# Tuning an antibody Fv against a RovC-like domain

The target is the T6SS transcription factor RovC-like DNA binding domain-containing protein from Alphaproteobacteria.

Target sequence: MGQAIQAFLDKPPPGDTLTSYDREHMKLYMRLLDAERDGADWREAVRVLFGLDPDRDPVQCRSIHDAHLARAHWMTEQGYRDLVRESQRKG

Starting Fv, with heavy (HC) and light (LC) chains each numbered sequentially: VH: EVQLVQSGAEVKKPGASVKVSCKASGYTFTHFSLYWVRQAPGQGLEWIGEILPSSDDTNFNEKFKSRATLTVDTSTSTAYLELSSLRSEDTAVYYCARAQSSGYWGQGTLVTVSS VL: DIQMTQSPSSLSASVGDRVTITCKASQNIDEALAWFQQKPGKAPKGLIRSADILLSGVPSRFSGSGSGTDFTLTISSLQPEDFATYYCQQQYGYPFTFGQGTKVEIK

The predicted pose of the binder on its target:
Amino acid sequence: MGQAIQAFLDKPPPGDTLTSYDREHMKLYMRLLDAERDGADWREAVRVLFGLDPDRDPVQCRSIHDAHLARAHWMTEQGYRDLVRESQRKG
Amino acid sequence: EVQLVQSGAEVKKPGASVKVSCKASGYTFTHFSLYWVRQAPGQGLEWIGEILPSSDDTNFNEKFKSRATLTVDTSTSTAYLELSSLRSEDTAVYYCARAQSSGYWGQGTLVTVSS
Amino acid sequence: DIQMTQSPSSLSASVGDRVTITCKASQNIDEALAWFQQKPGKAPKGLIRSADILLSGVPSRFSGSGSGTDFTLTISSLQPEDFATYYCQQQYGYPFTFGQGTKVEIK
């Protein structure tokens, strides 16, 4: 029965470089983007995806949620290309 | 097309504060952090801090943390840097930027601090 | 803070020369390194991210290499528009520090 909620940092490692954290959290990023597209409230997303209680610490929960969603958008704009480049390797 | 347009040049006296604006367009403002960099005349680049517009979450270079305030106005897609207790060594061009594959930078705002 | 040290601080070169600039990090930063070009009076322009990935619109004479602590920017055949100051920046951890810059001047 593995972990229902994947371990996470308060913020993904930043910058314009694909990281091991990003590779390990691709599913989380996709679920965050799906939730945003579906119009889900961030509180519901943070409960389901991170297992946190936004009523207890809304500032920290919002920070964690928004940092990961911002990283997810970086993945759509740039990180996917880095993954494709890695699989193709420069000859 | 992504654009970052900054407010005009400022002249300030020591001890005053300055507030520089950075208006973003061409992308969803809340999806990416904005950061601030400065460059004193003839010197290199110095990273000040960043803000994520959706949560107002910030990260600072410790050197500036006590004097710098980063804010945003999501209704106008504008970020602000306020630097207080100005000294002559704060004379610099201040840039806002969005980090990503092609790098998007504002045009810079010269702040001059003189007696 | 992660310190970034560039070498050389300045260099003189002729059009057509191969130019190499190095950047050394005070700790491992994996591949989290960007290179920027800056001309007088202008904002910095991104050239390379993730140590070796060329940004869109940047001429192919620019290339980057390195991982860990030692990084290199190479211009294979210097052009008149390449006379500028070049900065590396680590993006591994806050604050995102820059190298001190390398000024490339016409010989």

All structures and outcomes here are computed, and none has been tested in the laboratory.

## The heavy-chain loops and CDR-L1

The first mutant, HC L52Y + S101A, is predicted to bind more weakly than the parent sequence. In CDR-H2, Leu52 packs against target Asp66 and Ala70, whereas tyrosine rests on Ala67 and Ala70. In CDR-H3, Ser101 only grazes target Asp16, and alanine makes no lasting contact. Either replacement could be responsible.

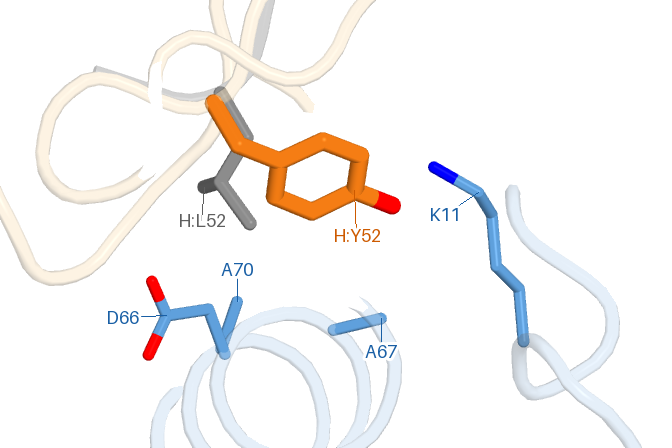
HC L52Y near target Lys11, Asp66, Ala67 and Ala70, with the old side chain gray, the new one orange and target residues blue. In every panel, a dashed line is a polar contact in that particular model; the text follows the consensus of the predictions, so the two can differ.

HC H31A + S54N is predicted to bind far more weakly and yields no reliable pose. In the parent sequence, CDR-H1 His31 packs against and hydrogen-bonds to target His73, while CDR-H2 Ser54 bonds to target Arg62 and Asp66. Disturbing both sites together may be too much.

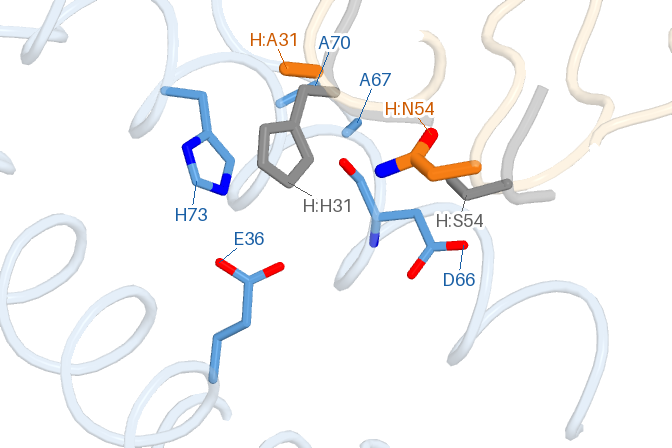
HC H31A + S54N, laid onto the parent pose, near target Glu36, Asp66, Ala67, Ala70 and His73.

With LC E31Q, predicted binding is essentially unchanged. Glu31 in CDR-L1 only brushes target Thr17. Glutamine removes the charge and forms a backbone hydrogen bond to that threonine, with no evident benefit, so the parent sequence stays.

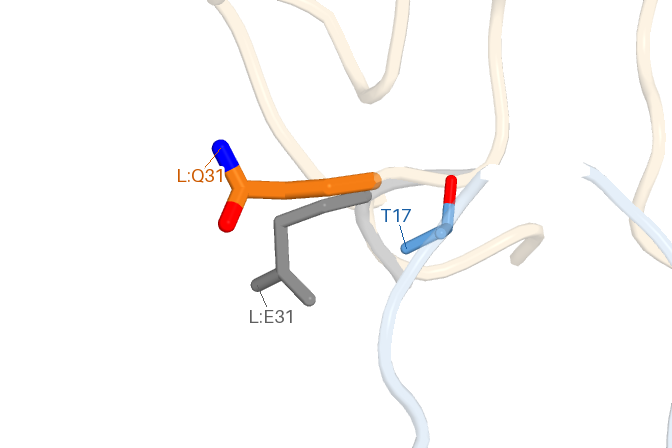
LC E31Q beside target Thr17.

## CDR-H3 and its surroundings

HC N59Q + Q100M is predicted to bind more tightly and becomes the parent sequence. In CDR-H2, Gln59 loses the hydrogen bond that asparagine makes to target Lys11. In CDR-H3, where Gln100 scarcely reaches target Asp16, methionine packs against target Gly15, Ala70, Arg71 and Trp74, and its backbone bonds to Trp74. Burying this flexible, nonpolar side chain is the likely gain, though the pair is not separated.

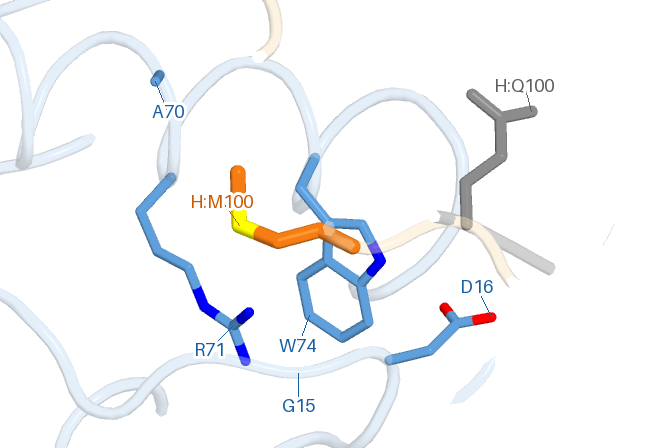
HC Q100M among target Gly15, Asp16, Ala70, Arg71 and Trp74, with the old binder laid onto the new pose.

Weaker binding is predicted for HC S102R + Y104N. Ser102 hydrogen-bonds to target Asp16, but arginine finds no steady partner despite its complementary charge. Neither residue at HC 104 holds a target contact. New backbone bonds from HC Ser101 and LC Glu31 apparently fail to compensate, and HC Phe32 loses its packing on target Trp74.

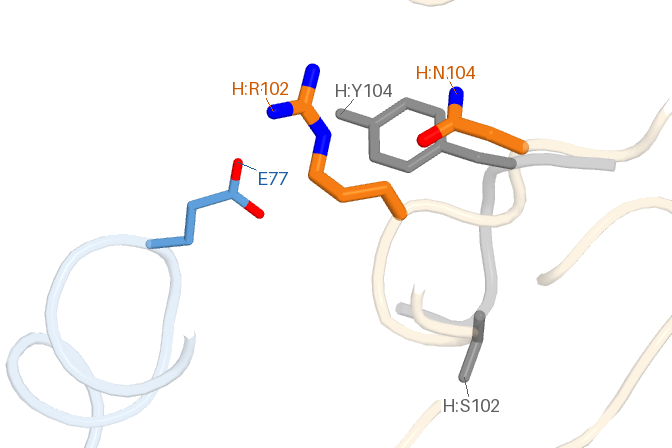
HC S102R + Y104N near target Glu77, with the old binder laid onto the new pose.

HC M100L is also predicted to bind more weakly. Leucine still touches target Gly15 but gives up Ala70, Arg71 and Trp74, along with the backbone bond. Hydrophobicity alone seems insufficient: methionine's longer, unbranched chain probably reaches a surface that leucine cannot.

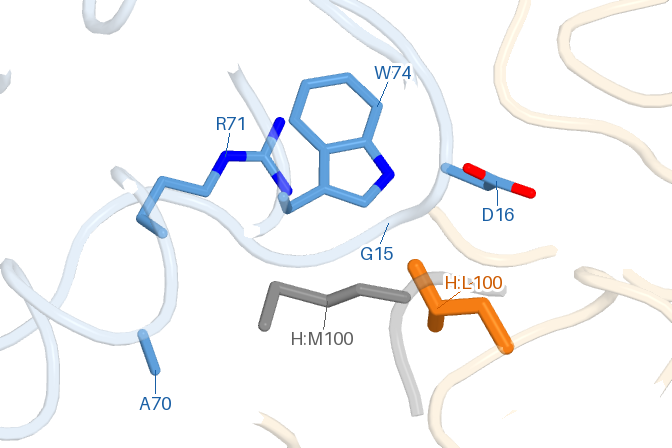
HC M100L among target Gly15, Asp16, Ala70, Arg71 and Trp74.

## The serines of CDR-H2 and CDR-H3

The mutant HC S54A + LC E31L is predicted to bind much more weakly. Ala54 packs on target Asp66 but lacks the serine's hydrogen bonds to Asp66 and Arg62, and HC Leu52 slips off target Ala70. LC Leu31, like glutamate, hardly meets target Thr17. The lost bonds may matter, but the drop cannot be assigned to either replacement.

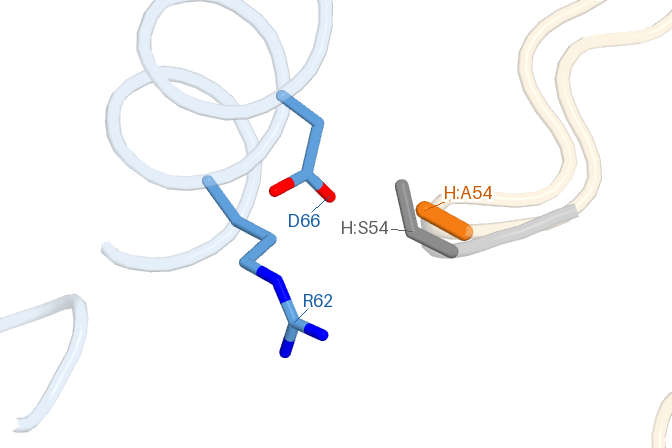
HC S54A beside target Arg62 and Asp66.

HC S55I likewise brings a large predicted weakening. Ser55 packs on target Asp66 and bonds to it through the backbone. Isoleucine spreads over target Arg62, Ser63 and Asp66 without that bond. HC Ser54 and Asp57 also lose their bonds to target Arg62 and Ser63, although Asp57 gains a salt bridge to target Lys11. The branched side chain probably disrupts a close-fitting polar loop.

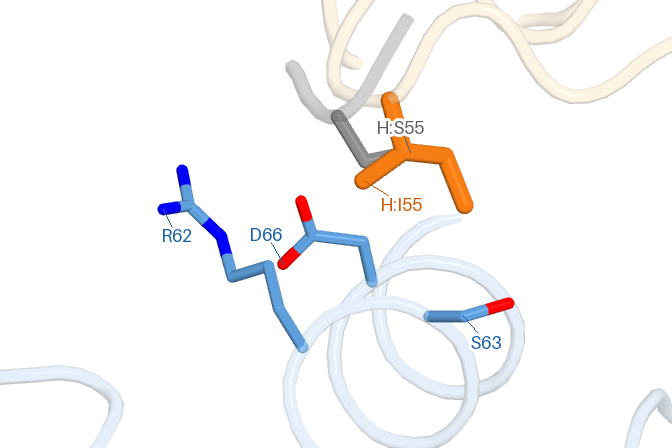
HC S55I against target Arg62, Ser63 and Asp66.

Tighter binding is predicted for HC S102T + Y104L, which is the new parent sequence. Threonine keeps a hydroxyl and the hydrogen bond to target Asp16, and adds a backbone bond to the same residue. Leu104, like tyrosine, stays off the target. A firmer hold on Asp16 may outweigh the lost contacts of HC His31 with target Glu36 and HC Phe32 with target His73, though Leu104 could help indirectly.

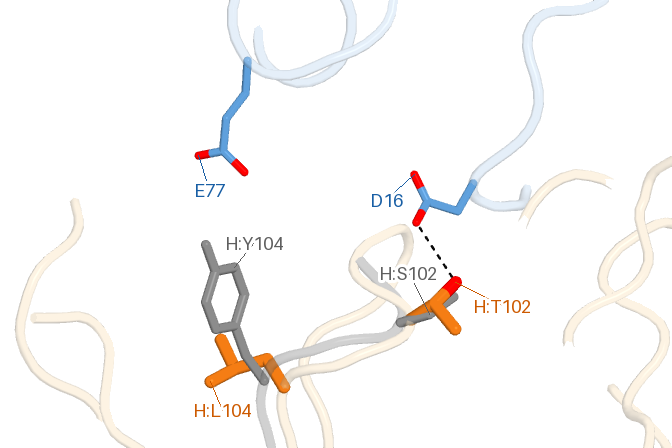
HC S102T + Y104L near target Asp16 and Glu77.

HC S54A + S101R is predicted to bind about as well as the parent sequence and is not kept. Ala54 loses the bond to target Asp66 but this time retains the backbone bond to Arg62. Arg101, like serine, merely skims target Asp16 and Glu77. The Ser54 hydroxyl thus looks dispensable in this context, which cautions against blaming it alone for the earlier drops.

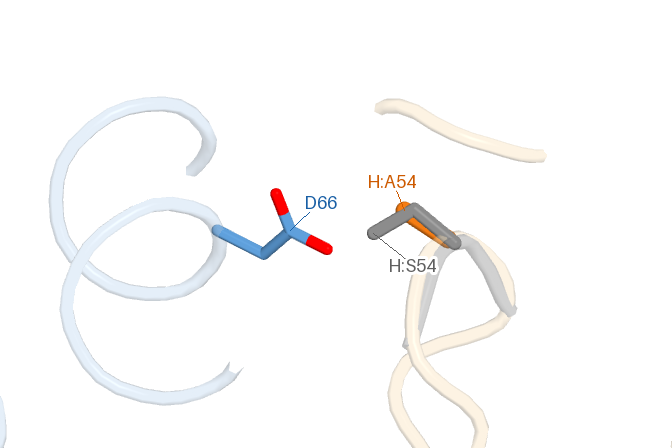
HC S54A beside target Asp66.

## Around target Asp16 and Thr17

LC I53Q + Q91H is predicted to bind far more weakly, and no dependable complex emerges. In the parent sequence, CDR-L2 Ile53 packs on target Arg85, and CDR-L3 Gln91 hydrogen-bonds to the backbone of target Asp16. Glutamine at 53 offers less nonpolar surface, and a rigid histidine at 91 may miss that backbone. Their shares are unknown.

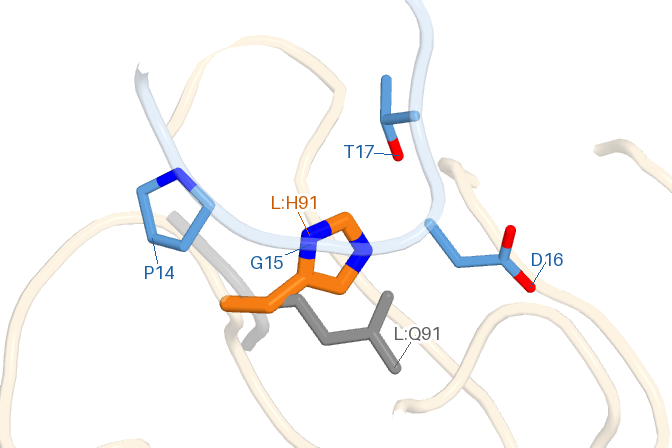
LC Q91H, laid onto the parent pose, near target Pro14, Gly15, Asp16 and Thr17.

For HC S101Y, the prediction is weaker binding. Serine lies at the fringe of target Asp16 and Glu77, and tyrosine only grazes Asp16. The contacts do not explain the loss, and size alone is unconvincing, since the mutant carrying arginine here holds level.

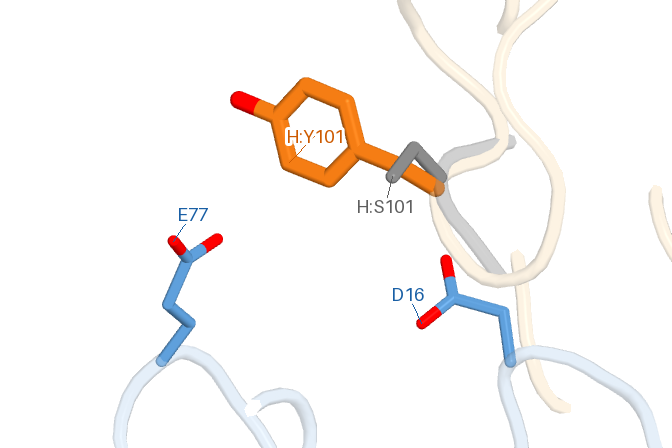
HC S101Y near target Asp16 and Glu77.

HC D57S + LC S50N is predicted to bind more weakly too. Both replacements preserve their contacts: HC Ser57 bonds to target Ser63, and LC Asn50 packs on target Thr17. Elsewhere, contacts form, including a salt bridge from LC Asp52 to target Arg89, while HC Met100 leaves target Gly15. No clear cause stands out.

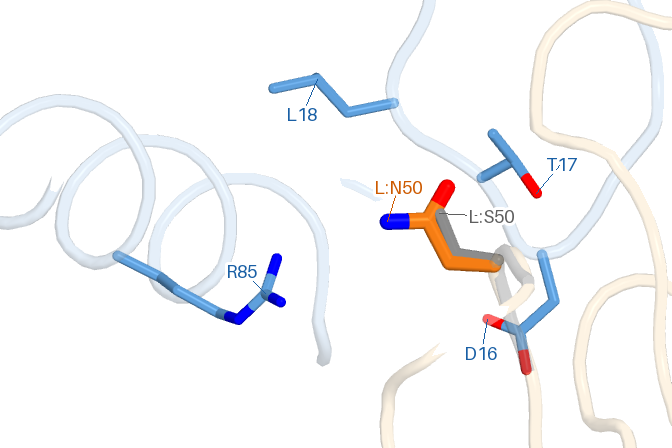
LC S50N near target Asp16, Thr17, Leu18 and Arg85.

## Facing target Pro14, His73 and Thr17

The mutant LC F96M is predicted to bind more tightly and takes over as the parent sequence. Both side chains pack on target Pro14 from CDR-L3, and HC Phe32 regains contact with target His73. Flexible methionine may fit the proline better than a rigid ring does, letting the Fv settle.

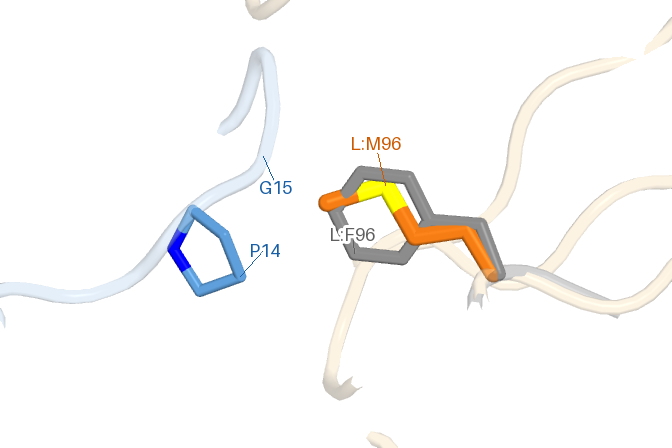
LC F96M beside target Pro14 and Gly15.

Nearby, LC Y94K is predicted to bind much more weakly. Lysine still packs on target Pro14, so the contact itself survives. Aromatic rings stack well against proline, however, and a slender, charged side chain is probably a poor substitute.

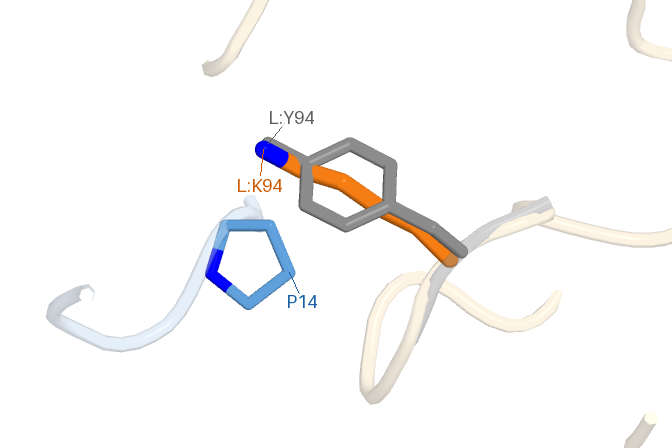
LC Y94K against target Pro14.

HC H31F leaves predicted binding about the same and is not carried forward. Phenylalanine keeps the packing on target His73 but cannot make histidine's hydrogen bond. This suggests that ring packing matters more here than the polar link.

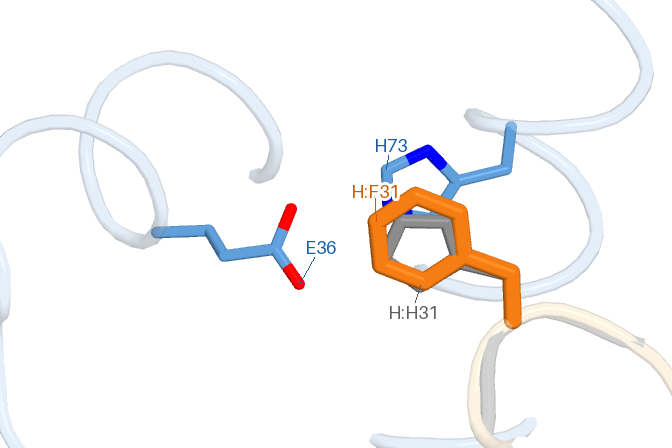
HC H31F near target Glu36 and His73.

Far weaker binding is predicted for LC S50P, which has no trustworthy pose. Ser50 packs on target Thr17 and follows LC Arg49, a partner of target Asp16 and Asp82. Proline restricts the backbone and removes its amide hydrogen, so it may distort this stretch.

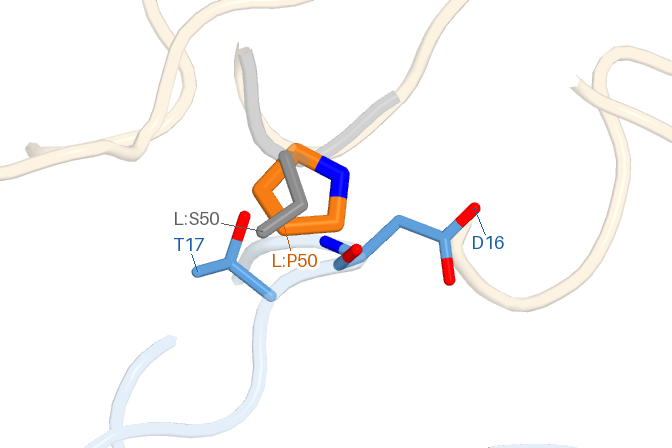
LC S50P, laid onto the parent pose, near target Asp16 and Thr17.

LC A32K + L33H is predicted to bind far more weakly, again without a credible pose. Both original CDR-L1 residues make only glancing contact with target Thr17. Polar replacements might crowd the interface or upset the loop's own packing, but the contacts cannot settle this.

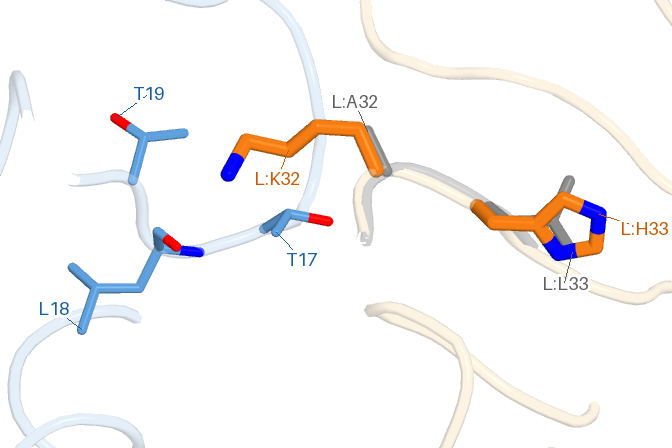
LC A32K + L33H, laid onto the parent pose, near target Thr17, Leu18 and Thr19.

## What the target asks of a binder

The best design carries HC N59Q + Q100M + S102T + Y104L and LC F96M. It is predicted to bind far more tightly than the starting Fv, with a confidently modelled interface.

Final sequence: VH: EVQLVQSGAEVKKPGASVKVSCKASGYTFTHFSLYWVRQAPGQGLEWIGEILPSSDDTQFNEKFKSRATLTVDTSTSTAYLELSSLRSEDTAVYYCARAMSTGLWGQGTLVTVSS VL: DIQMTQSPSSLSASVGDRVTITCKASQNIDEALAWFQQKPGKAPKGLIRSADILLSGVPSRFSGSGSGTDFTLTISSLQPEDFATYYCQQQYGYPMTFGQGTKVEIK

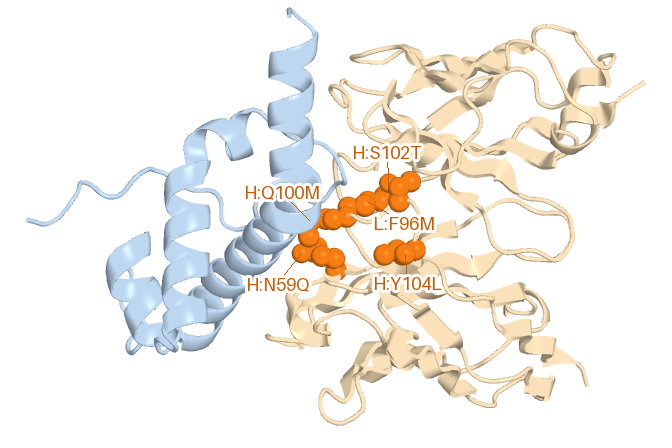
The whole final complex, with the target pale blue, the binder pale orange and side chains that differ from the start as orange spheres.

The predictions favor a binder that grips both the target's Pro14 to Thr17 loop and its helical face. On the loop, they favor an aromatic at LC 94 and methionine at LC 96 against Pro14, a small serine at LC 50 against Thr17, and hydrogen bonds to Asp16 from HC Thr102, LC Gln91 and LC Arg49. HC Met100 links the two surfaces, reaching from target Gly15 to Arg71 and Trp74.

On the helices, the favored design places rings at HC 31 and 32 against target His73, and HC Leu52 with small residues at HC 54 and 55 around target Asp66. It also retains salt bridges from HC Arg98 to target Glu77 and LC Arg49 to target Asp82, though neither arginine is varied.

The predictions argue against leucine at HC 100, isoleucine at HC 55, tyrosine at HC 101, lysine at LC 94 and proline at LC 50, and against placing bulky polar residues at LC 32 and 33 together. They favor side chains that fit while preserving their neighbors' contacts, since an extra hydrogen bond or salt bridge does not reliably help.